Designing a helical minibinder for lumazine synthase

The surface covered by the binder is a largely helical patch where small and hydrophobic side chains lie among charged and polar ones. It belongs to 6,7-dimethyl-8-ribityllumazine synthase from Ktedonobacteria, an enzyme of riboflavin biosynthesis. The structures here are all predicted, and every statement about binding is inferred from them without measurement.

Target sequence: MSEAASTEERPAGRGLRIALAVARYHPQITGAMQELARCSLIAHGVAAEDIDIWHAPGSFELPLLAQALATSQRYDAIICLGCVMKGETRHDVLVGDAAARGLQRVALESGLPIIFGVICASNRLQAQARIPRAAECALAAIELVGTLRRIRSSGTKGAEAPRQPDQSTGERSS

Starting binder, 81 residues: GHDEYIDEFLDLAEEVLDKREKSGENAEILIEILKRLIKLIKRAPDPEEAKKYAKSALSLLKPFMRIIKEEEEEEEEEEEQ

Modelled complex:
């Protein structure tokens, strides 16, 4: 309908500022994921200069990095990318679980889209096959920002009160 | 200036397209993104904007070509053994 109608349709990513939080561990995998997500964002209208890339040593550290980025209030969404290779120990399971739970908590506490792009793989070929999920993460970020903005803009009318814990408001700087 | 990046981009994109049947989902996703970037290059208002998109496309293609070549080398070694 209206989405399909316009060749001049505004690219969904136009005007967004996005942070990529990228774990360094397994850098050939996460580097490819990083570039795929970055280029997917650009292909959907995000300006290259509005994409910042921040690194963490591994996926376990992604929640703290995302929390700092969310607290900075500089971004419309944060995409977290990482690779957990299942090894001979239970450490890898703990890392993936910690990242998922921590990132969900940051998203709920901040109200900011935090996209979980940590892949888990048993070997390098499997990890390589899962790299395309980084492009899906870029699209998910753009979509969620749009959805939340529509929800929050419909709720901004009326008398202005101090920021409520469960409500997003447009009254931040005016 | 901008011709250099566009020519290099088109050469690499052709190489990716030639390998698409071997690469599966990685090639399919790459092609989708490349098609969008090509549209942006063609619609760019000036050569500097086109160059930015071409540089982004090149930064994407290079690591994936390396991955594809490594997979081909591993398959050849397995078949020889």

Each variant is made from, and compared with, the best design so far, called the template. Mutations are always in the binder.

Variant 1. Binder L37, in helix 2, rests against target A43. The mutation L37->N is predicted to weaken binding greatly, and the model no longer places the binder reliably. Asparagine is close to leucine in size, but its amide needs hydrogen-bond partners that an alanine methyl group cannot supply. The position probably needs a nonpolar side chain.

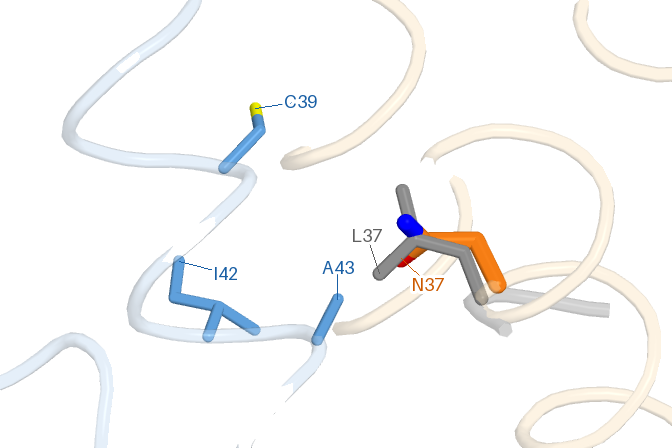
L37->N laid onto the template's pose near target C39, I42 and A43, with the old side chain gray, the new one orange and target residues blue. Here and below, any dashes link polar atoms that lie close in one sampled model; the text goes by what most predictions agree on, which may be fewer bonds.

Variant 2. One turn earlier in helix 2, I33 lies against target L36, C39 and S40. With I33->F, predicted binding worsens sharply. No dependable arrangement of the complex emerges. Both side chains are hydrophobic, so shape is the likelier problem: a rigid aromatic ring may not fit where isoleucine meets the target helix.

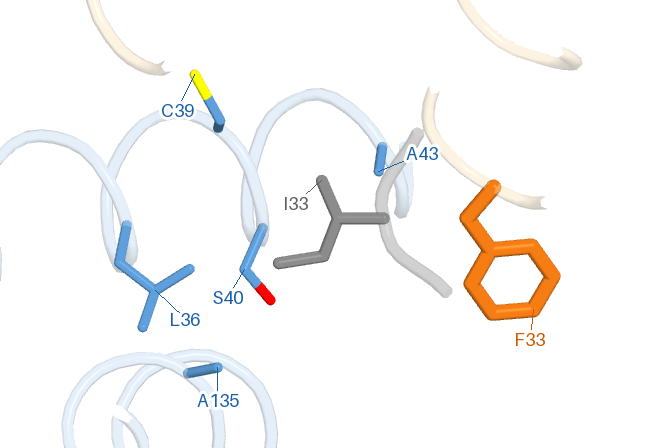
I33->F laid onto the template's pose, with target L36, C39 and S40.

Variant 3. E70, in helix 3, only grazes target R124 and Q128. On this prediction, E70->Q would make binding stronger, and the variant becomes the template. Glutamine keeps those light contacts and also brushes target Q28. The neutral amide can both donate and accept hydrogen bonds, which may suit this polar edge, but such faint contacts do not really explain the gain.

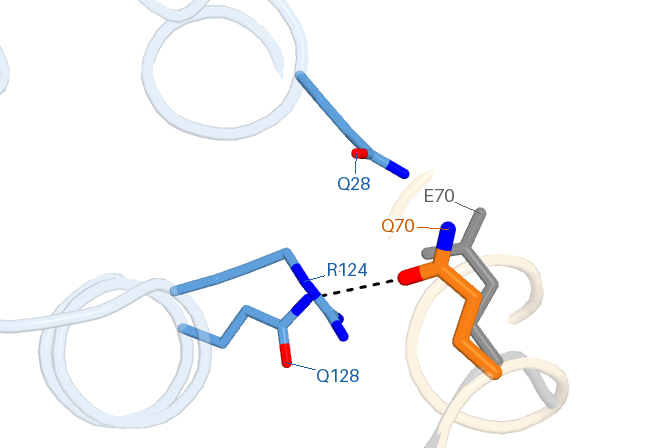
E70->Q with target Q28, R124 and Q128.

Variant 4. Binder R36, in helix 2, lies across target A43 and H44. The expectation from the model is that R36->E weakens binding severely. The binder is left without a well-defined position. Arginine offers a long stem for packing and a tip that donates hydrogen bonds, as it does to H44 in the starting design. Glutamate is shorter and opposite in charge, and either difference could be responsible.

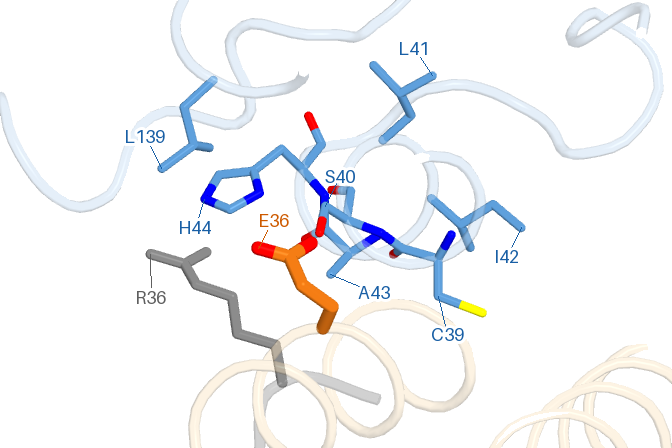
R36->E laid onto the template's pose, with target residues including S40, A43 and H44.

Variant 5. L40, further along helix 2, makes light contact with target I42 and A43. In the L40->I variant, predicted recognition of the target is far poorer than in the template, and the docking becomes uncertain. Isoleucine has the same volume as leucine but branches next to the backbone, which may disturb the helix or its packing. The light target contact alone does not account for so large a loss.

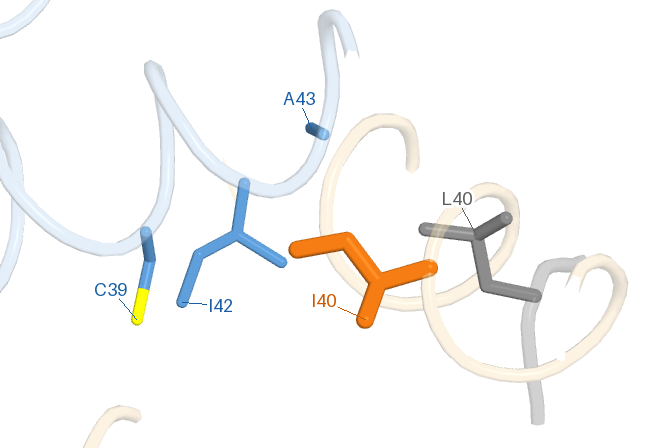
L40->I laid onto the template's pose, with target C39, I42 and A43.

Variant 6. This variant combines I29->T, S59->R and Q70->E. In the template, I29 of helix 2 touches target A135, S59 of helix 3 hydrogen-bonds to target E35 and R38, and Q70 skims target Q28, R124 and Q128. Modelled binding surpasses that of the template, and all three mutations are carried forward. T29 now sits against target P132, the restored E70 forms a salt bridge with R124, and binder L60 gains contact with E35. R59 runs alongside E35 and R38, forming a salt bridge with the first while approaching the like charge of the second. The new charge pairs plausibly help, but no single mutation can be credited. Since glutamine was favored earlier, the better choice at position 70 may depend on the rest of the interface.

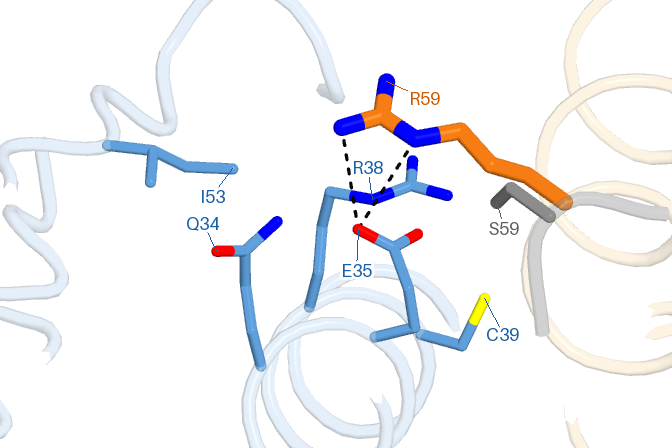
S59->R with target residues including E35, R38 and C39.

Variant 7. The next mutations are R36->T, R59->E and E70->R. Binder R36 packs against target A43 and H44 and hydrogen-bonds to the latter, while R59 and E70 pair with target E35 and R124, respectively. Together the mutations are predicted to weaken binding greatly, leaving no trustworthy model of the complex. Both salt bridges would become pairs of like charges, and threonine lacks the reach of arginine. Any of these could contribute, and the variant does not separate them.

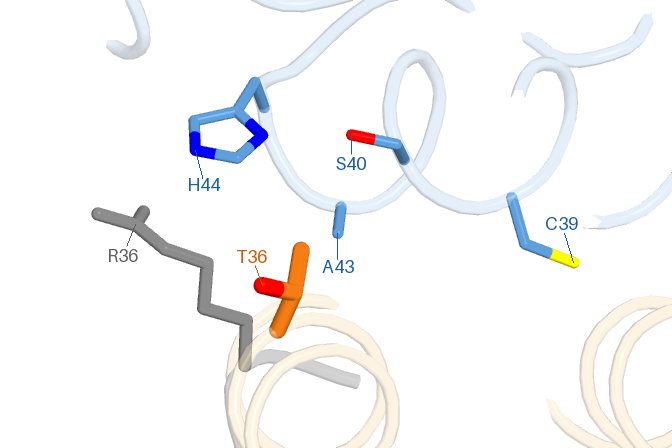
R36->T laid onto the template's pose, with target C39, S40, A43 and H44.

Variant 8. K62, in helix 3, has no consistent contact with the target. When K62->S is introduced, computed binding worsens drastically, and the binder finds no settled placement. Target contacts do not explain this. Serine favors helices less than lysine does, and a positive charge is removed from a very acidic binder, so the effect may act through the binder's own structure.

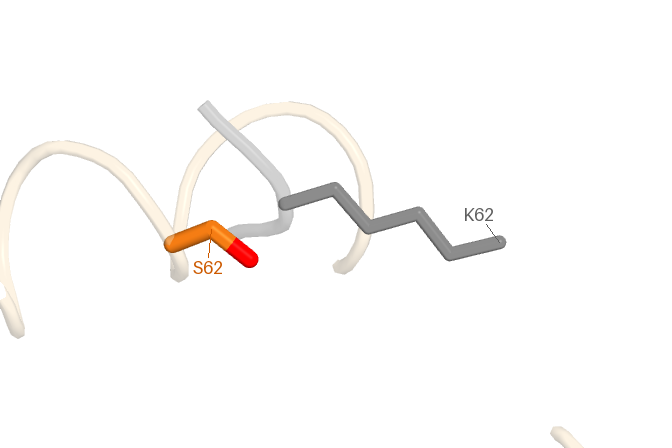
K62->S, with no target residue close enough to be drawn.

Variant 9. Binder R43, toward the end of helix 2, also lacks a lasting target contact. According to the prediction, R43->I would make binding weaker. Isoleucine gains no steady contact either, so the interface offers no explanation. One possibility is that a hydrophobic, beta-branched residue suits this part of the helix less well than arginine.

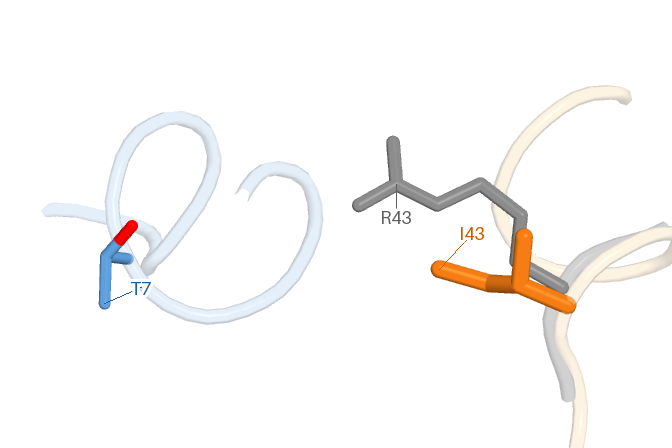
R43->I with target T7.

Variant 10. L60, in helix 3, nestles against target E35, L36 and C39. The model suggests that L60->I weakens binding markedly. It cannot position this variant with any certainty. As at position 40, only the branching changes. Leucine carries its fork further from the backbone and probably fills the space between the helices in a way that isoleucine cannot.

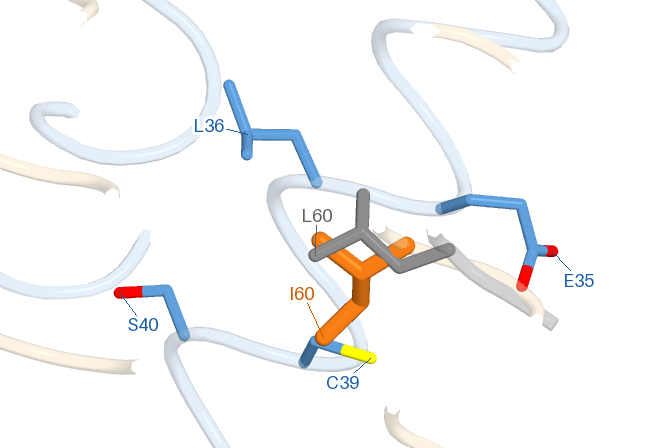
L60->I laid onto the template's pose, with target E35, L36, C39 and S40.

Variant 11. E25, in the loop before helix 2, just brushes target A129 and P132. In the E25->Y variant, predicted recognition of the target is greatly improved, and this becomes the template. The tyrosine itself only grazes target Q128, and the notable changes lie elsewhere. Binder L37 gains contact with target C39 and binder P63 with target A32 and E35, while binder N26 leaves target P132. The mutation appears to let the helices seat differently, although the ring's own contact does not show why.

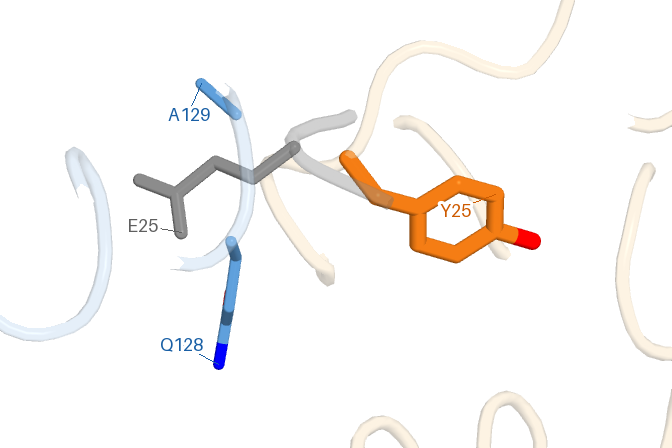
E25->Y near target Q128 and A129, with the earlier binder laid onto the variant's pose.

Variant 12. P63, in helix 3, now lies against target G31, A32 and E35. Computed binding by the P63->A variant resembles that of the template, which is retained. Alanine still touches A32 and E35 but not G31, and binder F64 loses target I131. A compact nonpolar residue seems sufficient opposite this low part of the target surface, with no special need for the proline ring.

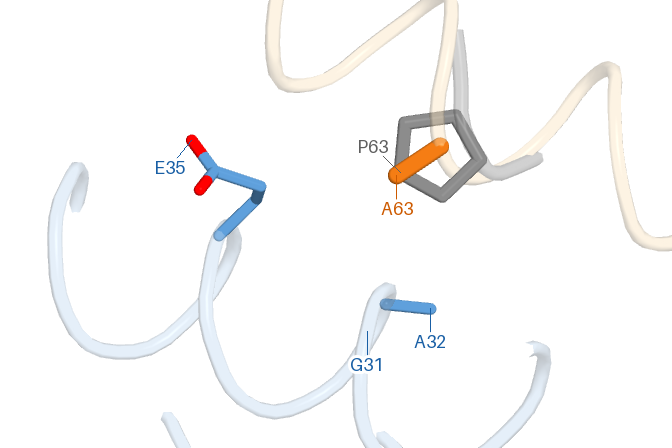
P63->A with target G31, A32 and E35.

Variant 13. The neighboring F64 covers target A32, L36 and I131. The mutation F64->H is predicted to weaken binding. Histidine keeps A32 and L36 but no longer contacts I131. That contact also disappears in the previous variant at no evident cost, so its loss is unlikely to be the whole cause. More probably, the polar imidazole is a poorer partner than a phenyl ring for this hydrocarbon patch.

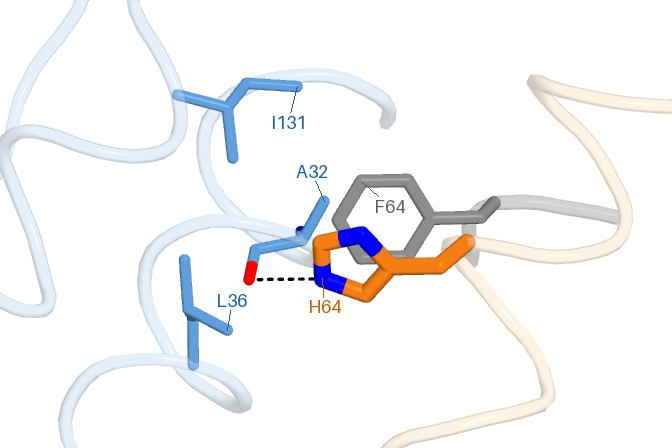
F64->H with target A32, L36 and I131.

Variant 14. Here Y25->E, I33->V and P47->R are made together. Binder Y25 grazes target Q128, I33 lies against target L36, C39 and S40, and P47, in helix 3, has no steady target contact. Predicted binding worsens. E25 returns to skimming A129 and P132, the shorter V33 keeps C39 and S40 but loses L36, and R47 finds no regular partner. Binder S56 gains a backbone hydrogen bond with target R38, but P63 leaves A32 and E35, and E70 loses a hydrogen bond to Q28. The P63 changes reverse those seen with E25->Y, so removing the tyrosine is a likely contributor, although the other mutations may share in the loss.

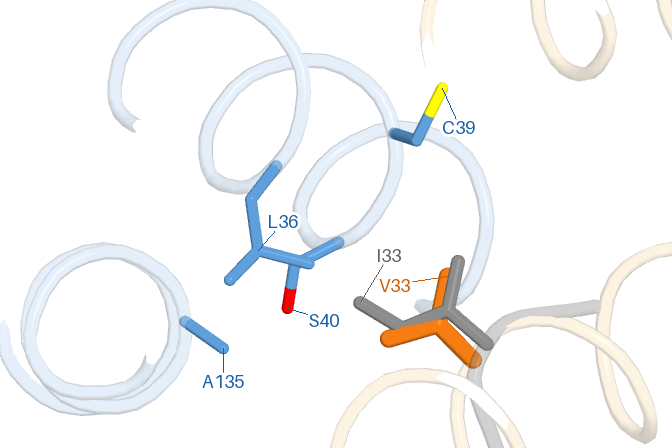
I33->V with target L36, C39, S40 and A135.

Variant 15. S56, in helix 3, lightly touches target R38, C39 and I42. On this prediction, S56->D would make binding much weaker. Aspartate nevertheless forms a salt bridge with R38 and presses against I42, so the new contacts do not themselves explain the result. Stripping water from a carboxylate beside a hydrophobic residue may cost more than the charge pair returns.

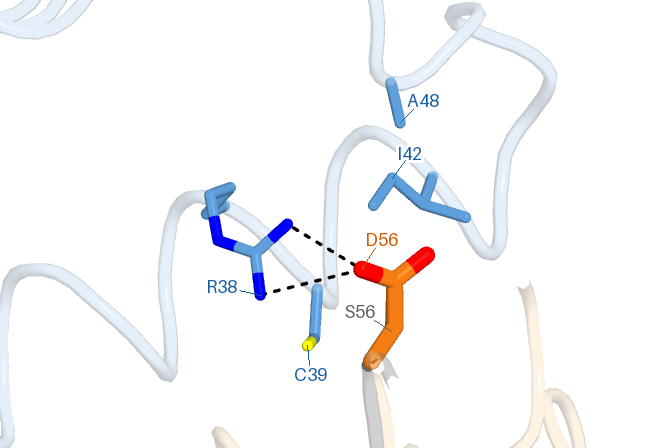
S56->D with target R38, C39, I42 and A48.

The best design overall is variant 11, which differs from the start by E25->Y, I29->T and S59->R. It is predicted to bind far better than the starting design, and its interface is modelled with confidence.

Final binder: GHDEYIDEFLDLAEEVLDKREKSGYNAETLIEILKRLIKLIKRAPDPEEAKKYAKSALRLLKPFMRIIKEEEEEEEEEEEQ

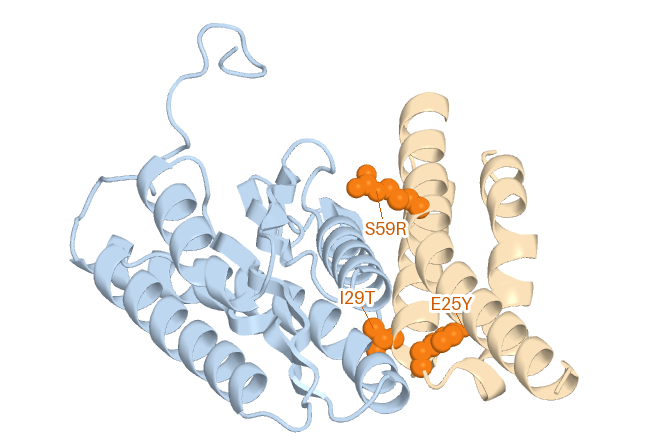
The final complex, with the target pale blue, the binder pale orange and the side chains that differ from the start as orange spheres.

The predictions favor a closely fitted nonpolar face against the target helix that runs through A32, L36, C39 and A43. On the binder, this means isoleucine at 33, leucine at 37, 40 and 60, and phenylalanine at 64, with either proline or alanine at 63. Around this core they favor a long arginine at 36, reaching target H44, and tyrosine over glutamate at 25. The best design also pairs binder R59 with target E35 and binder E70 with target R124, and sets T29 against target L36 and P132, though these residues were only selected together.

The predictions argue against polar replacements at 37 and 64, an aromatic ring at 33, isoleucine at 40 or 60, and acidic residues at 36 or 56, even when a salt bridge can form. They also favor keeping binder R43 and K62, where the tested replacements are computed to harm binding although neither residue steadily touches the target.